Engineer: A helical leucine stands out in this site on the DUF4279 domain-containing protein from Janthinobacterium.

The target is: MVKLSVHGDDPTLKSILEVLPTDPERQWRKGEAKGAAGRVHLDSGFEVVIAQASKAQVLPSRIRSYLTECRSRGVTFSMPRIVAELQLELNGDDTLDAPLDLTLADMQHLTEMGISLSLVTRCAEA

The starting minibinder is: MYKRKENKKPVYIPDEKRKEINKKLQEMFDLVSDIIRKSDVPIRVKLDFSKEGTVEIKVTNLDDLDDVEIYIVKLGAPLLN

In silico complex, binder last:
């Protein structure tokens, strides 16, 4: 699964959401309850699912399509009061056997838009 | 309407240098894949790209958030002006 996670300043996020190409799967506001009793969200945020489940070889094209659409709408995450992270959730030993074909152009686009890249794994039972 | 403090744009990079940098990126993703494959704990590998062409790779043990490793990769060219 690939998702874009954005959190930070609520007025800034609200403006981004008005032009975002895809409706977020999740969103929250600063101060809203966060699961367990007594916990609250420390800032506002949202998550967009870009690809639900896929082999690593299809992820670059899905990422590029989403970023191209964001760029065409003037969407950017390069603001000092928000953090944007592209998260690749990997499900074991088959996710990086195929090359993750992200290029210099992809890195330039992520950097221009203020997006960091994150890979999150579960421990494989070998 | 949000904009960056500076009007940064991707740097044009000639074909030969671009191929060299893409090879470094592939080597970097091979390193990341190796770290993931060898890990016996759940981890997060975060890549932060700078406009100067430096990649910071932060490996965090999700079972012990104080257990962090940092790697620096220099691509050899700026990403943005």
């Amino acid at each position: 699964m690939v998702k874009l996670s954005v959190h930070g300043d609520d007025p800034t996020l609200k403006s981004i959401l008005e032009v975002l190409p895809t409706d977020p799967e999740r969103q929250w506001r600063k101060g809203e309850a966060k699961g367990a009793a007594g916990r609250v969200h420390l800032d506002s945020g949202f998550e967009v699912v870009i690809a639900q489940a896929s082999k690593a070889q299809v992820l670059p094209s899905r990422i590029r399509s989403y970023l191209t659409e964001c760029r065409s709408r003037g969407v950017t995450f390069s603001m000092p009061r928000i953090v944007a992270e592209l998260q690749l959730e990997l499900n074991g030993d088959d996710t990086l056997d195929a090359p993750l074909d992200l290029t210099l152009a992809d890195m330039q686009h992520l950097t221009e838009m203020g997006i960091s890249l994150s890979l999150v794994t579960r421990c494989a039972e070998a | 309407m949000y904009k960056r403090k500076e009007n940064k744009k991707p740097v044009y990079i000639p074909d030969e240098k671009r191929k060299e940098i893409n090879k470094k990126l592939q080597e970097m993703f091979d390193l990341v894949s190796d770290i993931i494959r060898k890990s016996d704990v759940p981890i997060r590998v975060k890549l932060d790209f700078s406009k100067e062409g430096t990649v910071e790779i932060k490996v965090t043990n999700l079972d012990d958030l104080d257990d962090v490793e940092i790697y620096i990769v220099k691509l050899g060219a700026p990403l943005l002006n």

How do they meet?

Analyst: That leucine, target L104, lies against the binder's first helix, while the binder's first strand pairs with a target strand. All structures and outcomes here come from computation, not experiment. Every residue we mention above position 81 is the target's, and the rest are the binder's. Each design starts from the reference, the best so far, and swaps carry forward only when it improves.

Engineer: Helix R18 grazes target L104, loop V41 grazes C123, and strand V45 pairs backbones with L119. Would R18W, V41M and V45M make binding worse or better?

Analyst: Far worse, by prediction. No reliable bound arrangement emerges, so contacts cannot identify the cause.

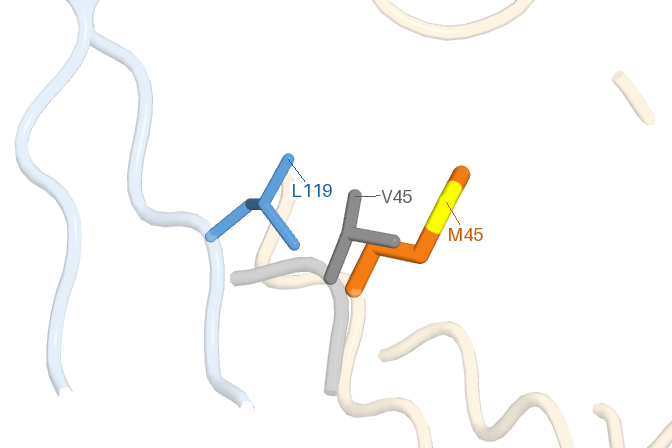
V45M beside target L119, with the old side chain gray, the new one orange and target residues blue. Here and below, any dashes link polar atoms that lie close in one sampled model; the text counts only contacts that most of the models share.

Engineer: On the helix, I21 rests against target L104 and S33 brushes L96. With I21F and S33V, is binding stronger or weaker?

Analyst: Neither; it is predicted to be about equal. F21 keeps L104 and V33 meets L96, while Q26 and R37 gain hydrogen bonds to the target backbone. L25 loses L104, perhaps offsetting those gains.

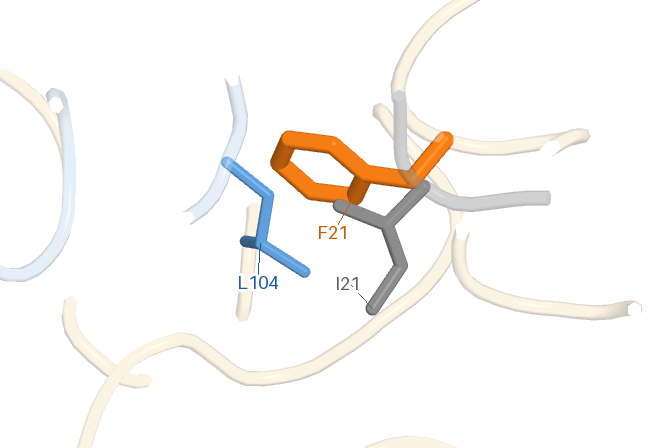
I21F beside target L104.

Engineer: Helix L25 contacts target T103, L104 and M107. On the strand, V45 pairs with L119, and K46 skims E85 and S116 through S118. L25F, V45M and K46Q would impair recognition: true?

Analyst: True, predicted recognition is severely impaired, with no dependable placement. Both designs containing V45M fare badly, so the strand may prefer beta-branched valine, but that swap is never isolated.

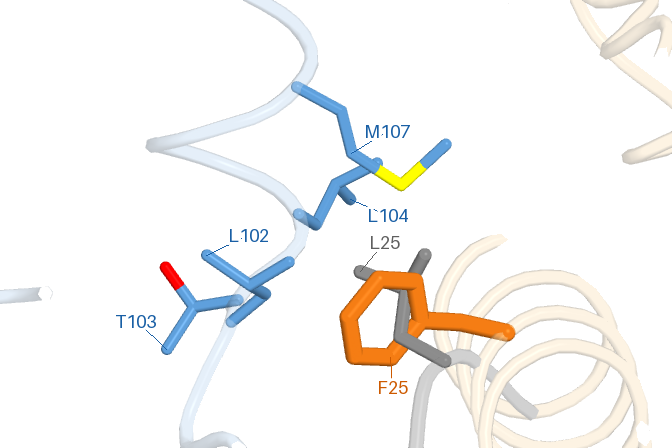
L25F with target L102, T103, L104 and M107.

Engineer: Loop residues D40 and K51 lightly touch target C123 and T111, respectively. Are D40I and K51R likely to hurt the interaction?

Analyst: No, it is expected to stay about the same. I40 finds no lasting partner and R51 still only grazes T111, suggesting both positions are peripheral.

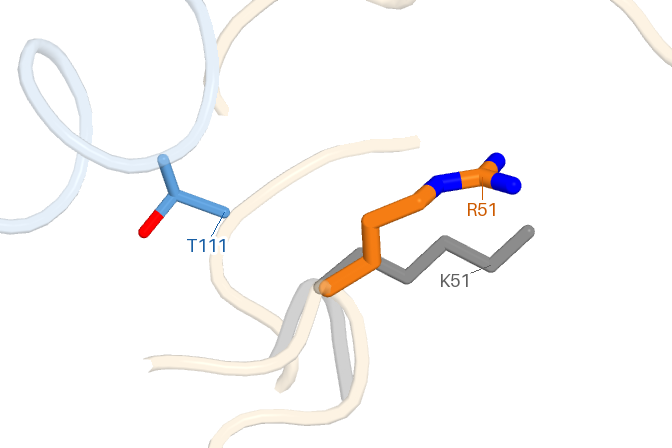
K51R beside target T111.

Engineer: Loop P10 lies against target Q108 and E112, and strand R44 against V120. My colleague thinks P10L with R44K binds more poorly. Is that so?

Analyst: No, it is predicted to bind more strongly and becomes the reference. L10 keeps proline's partners. K44 retains V120 and adds a salt bridge to E85, and both K44 and K46 settle against S118. The charge pairing plausibly helps, though P10L may contribute.

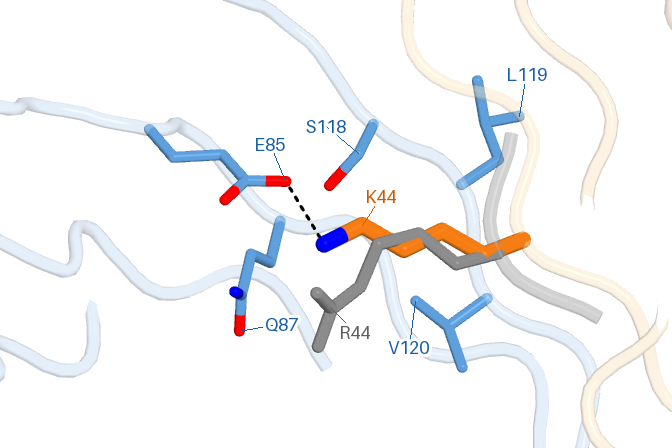
R44K with target E85, Q87, S118, L119 and V120.

Engineer: Loop I13 contacts target L104, and helix F29 sits among L100, L102, M107 and L117. Would I13L and F29Y make binding worse or better?

Analyst: Neither, in the model. Y29 keeps L100 and M107 and hydrogen-bonds to the L102 backbone, but loses L117. L13 hardly reaches L104, and V11 and N22 lose their hydrogen bonds to the target. Gains and losses may cancel.

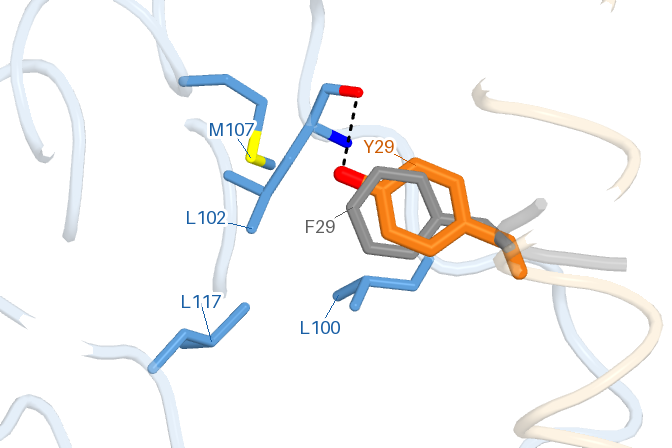
F29Y with target L100, L102, M107 and L117.

Engineer: F29 occupies that hydrophobic patch, while strand F49 touches target M107, L110 and L117. Stronger or weaker with F29T and F49Y?

Analyst: Predicted binding is about equal. T29 retains only L100, whereas Y49 spreads across M107, L110, T111, I115 and S116 and hydrogen-bonds to the I115 backbone. Its wider reach may compensate for the smaller threonine.

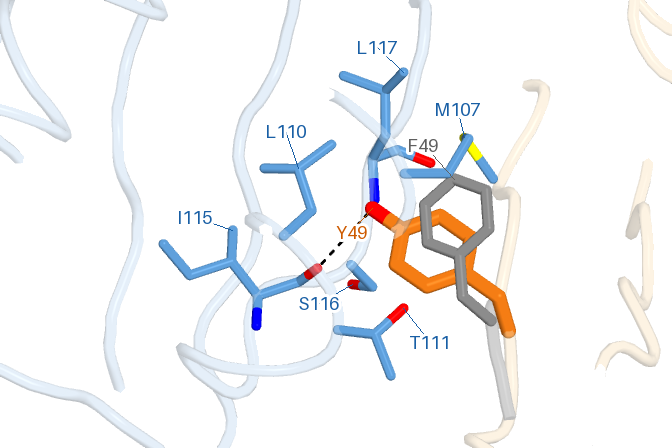
F49Y with target M107, L110, T111, I115, S116 and L117.

Engineer: In the loops, L10 contacts target Q108 and E112, V11's backbone bonds to Q108, and L80 touches T111 and E112. L10K, V11N and L80Y would impair recognition: true?

Analyst: True, modelled recognition suffers. K10 and N11 have no stable partners, Y80 keeps only T111, and I13, F49 and L79 also lose packing. Polar replacements may loosen the early loop, though L80Y could share the blame.

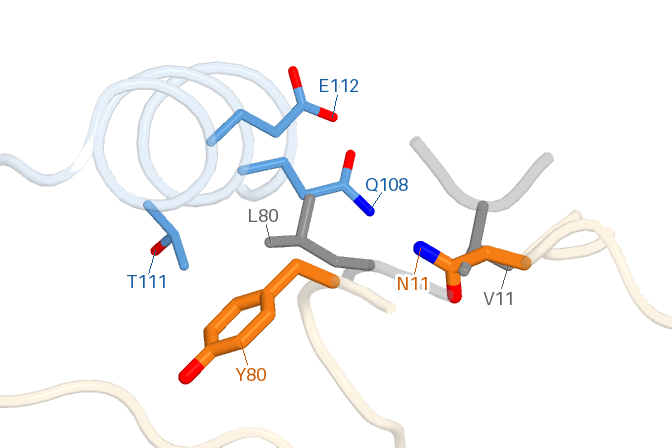
L80Y and V11N with target Q108, T111 and E112.

Engineer: Helix R18 now rests on target L104. Strand K44 bridges to E85 and touches S118 and V120, and K46 meets S118. Are R18H, K44F and K46I likely to hurt?

Analyst: Yes, the predicted damage is large, leaving no trustworthy bound structure. Phenylalanine cannot form the E85 salt bridge, which is one possible cause.

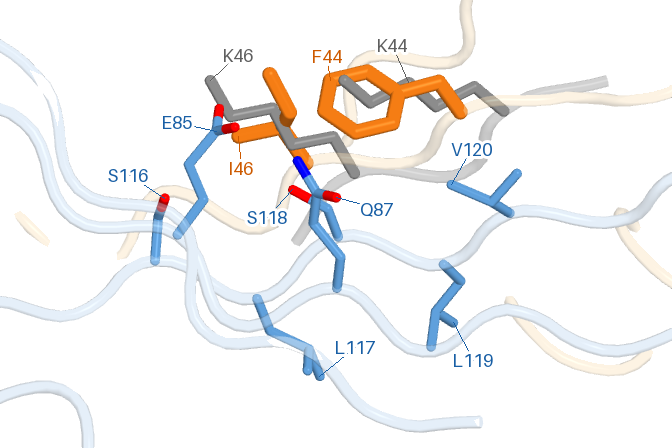
K44F and K46I with target E85, Q87 and S116 through V120.

Engineer: Helix S33 skims target L96 and P99, and strand L47 pairs backbones with L117. My colleague expects poorer binding from S33A with L47I. Do you?

Analyst: No, computed binding is comparable. A33 meets L96, and I47 keeps the pairing while packing against L117. F49 loses L117, so packing may simply be redistributed.

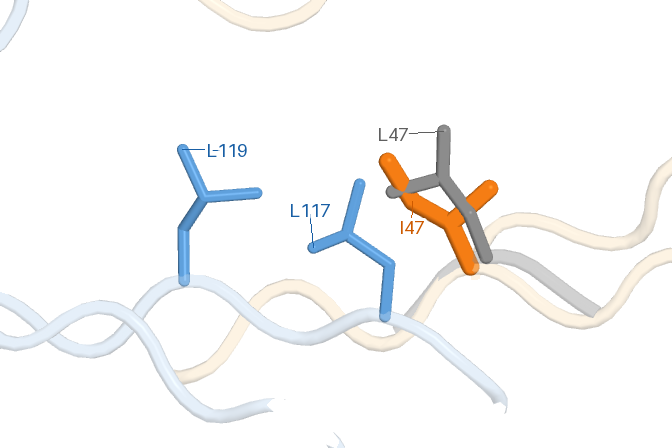
L47I with target L117 and L119.

Engineer: Helix N22 hydrogen-bonds to the target's L104 backbone, and strand F49 covers M107, L110 and L117. Would N22F and F49S make binding worse or better?

Analyst: Worse, by prediction. F22 touches L104 but cannot make that bond. S49 bonds to T111 but gives up the ring's packing, and I13 and R18 lose L104. Either the missing bond or the uncovered hydrophobic surface could explain it.

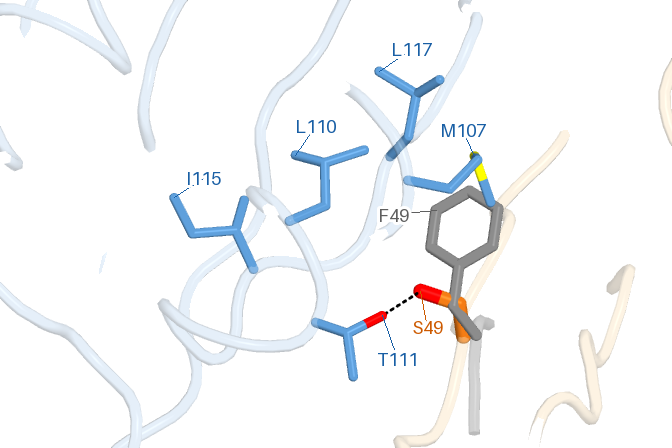
F49S with target M107, L110, T111, I115 and L117.

Engineer: Again, S33 skims target L96 and P99, and L47 pairs with L117. Stronger or weaker with S33A and L47F?

Analyst: Stronger in the model, and both swaps enter the reference. F47 keeps the pairing and lies across L117 and L119, although V32 loses L119. A33 has no consistent contact. Since S33A brings no gain alongside L47I, the ring probably makes the difference by covering both leucines.

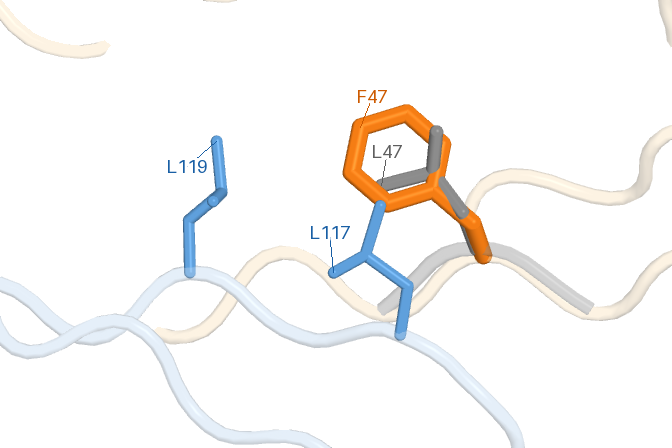
L47F with target L117 and L119.

Engineer: Helix L25 touches target T103, L104 and M107. Loop L79 rests on Q108 and bonds to it through its backbone. L25M and L79H would impair recognition: true?

Analyst: True, predicted recognition falls sharply. M25 loses M107, H79 only brushes Q108, and neighbouring L80 loses T111 and E112. The binder's tail appears to lift away, though the helix swap may also matter.

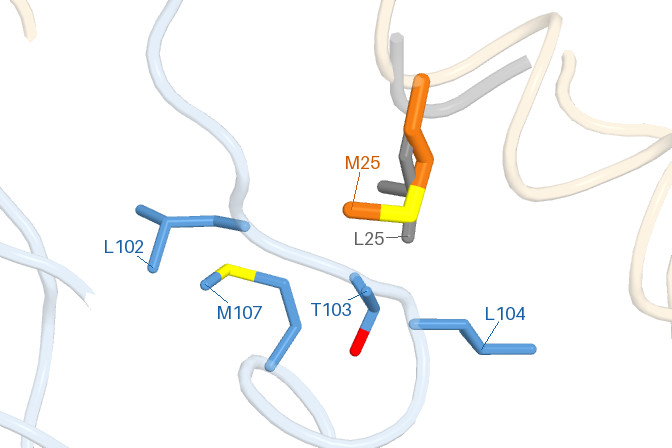
L25M with target L102, T103, L104 and M107.

Engineer: Loop K5 has no regular partner, loop V11's backbone bonds to target Q108, and L25 has those same contacts. Are K5L, V11A and L25I likely to hurt?

Analyst: No, they are predicted to help, and all join the reference. L5 remains unengaged, A11 keeps the bond, and I25 holds L104 and M107. Elsewhere, A33 gains L96 and F49 gains L110 and T111. The binder may seat more snugly, but no single swap can take the credit.

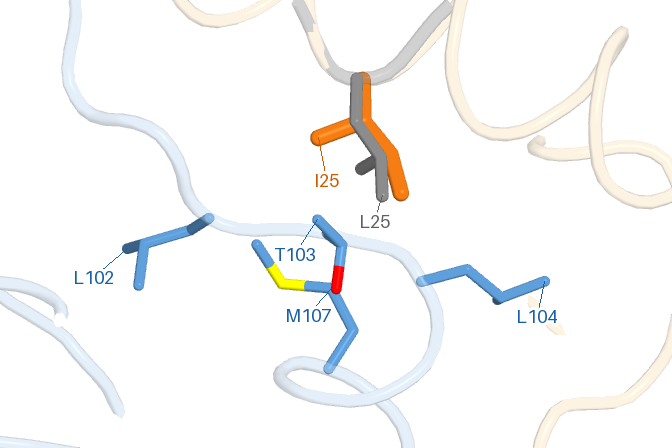
L25I with target L102, T103, L104 and M107.

Engineer: Helix Q26 grazes target P99 and L100, and loop L80 contacts T111 and E112. My colleague thinks Q26L with L80H binds more poorly. Your opinion?

Analyst: The prediction agrees with your colleague. L26 gains packing against P99, but H80 and L10 lose E112, A11 loses its Q108 bond, and R18 loses L104. Tyrosine at 80 also loses E112, hinting that leucine fits better, although neither replacement appears alone.

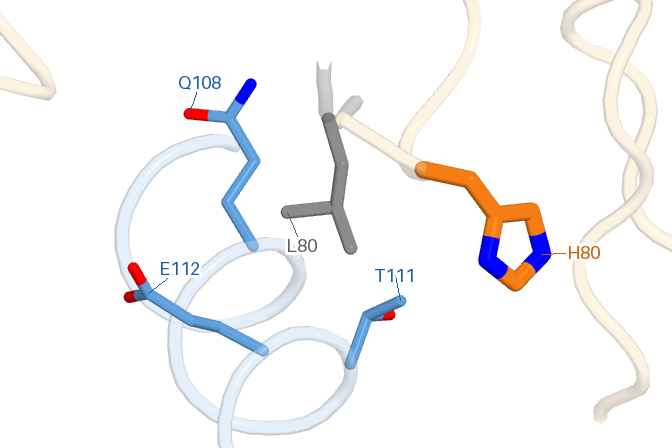
L80H with target Q108, T111 and E112.

Engineer: On the helix, N22 bonds to the target's L104 backbone and I36 touches T121. Strand I43 makes backbone hydrogen bonds with T121. Would N22L, I36M and I43E make binding worse or better?

Analyst: Far worse, as modelled, with no convincing bound arrangement. Leucine cannot supply asparagine's hydrogen bond, and glutamate may unsettle the strand, but there are no contacts to confirm either idea.

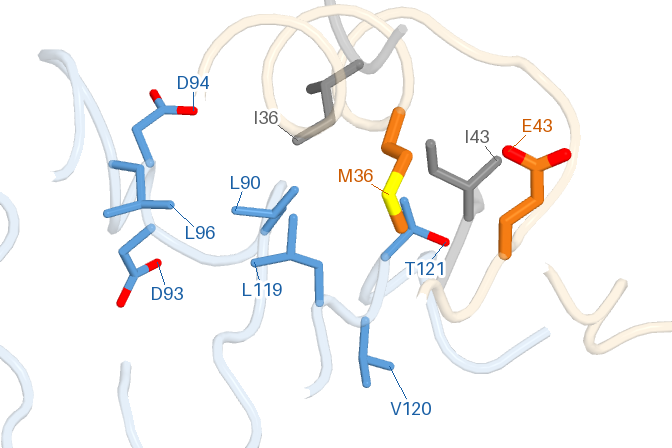
I36M and I43E with target L90, D93, D94, L96 and L119 through T121.

Engineer: Which design is best overall?

Analyst: The one carrying K5L, P10L, V11A, L25I, S33A, R44K and L47F. It is predicted to bind far better than the start, with a confidently modelled interface.

Its sequence is: MYKRLENKKLAYIPDEKRKEINKKIQEMFDLVADIIRKSDVPIKVKFDFSKEGTVEIKVTNLDDLDDVEIYIVKLGAPLLN

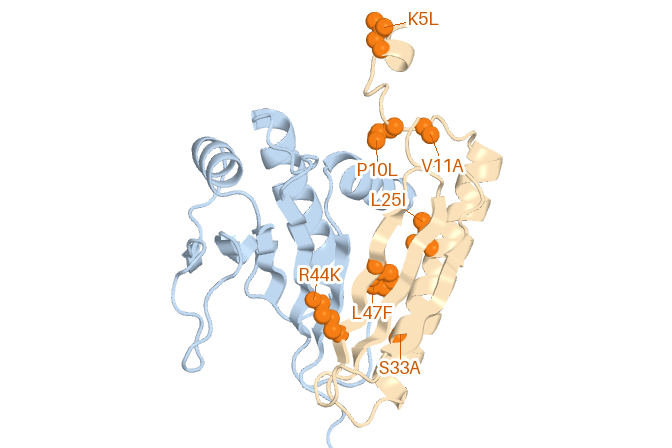
The final complex, with the target pale blue, the binder pale orange and side chains that differ from the start as orange spheres.

Engineer: What does this target want from a binder?

Analyst: The predictions favor a strand whose positions 43, 45 and 47 pair with target T121, L119 and L117, with lysine at 44 reaching E85 and aromatic rings at 47 and 49 covering hydrophobic surface. On the helix, they favor hydrophobic packing from 21 against L104, asparagine at 22 bonding to its backbone, and a branched aliphatic residue at 25 reaching M107. F29 covers the neighbouring patch, though designs replacing it can hold level. In the loops, L10, the backbone at 11, L79 and L80 hold the target helix around Q108, T111 and E112.

They disfavor designs that put methionine at 45, remove the hydrogen bond at 22 or the charge at 44, shrink 49, or trade those loop leucines for more polar residues. Each of those warnings rests on combined swaps.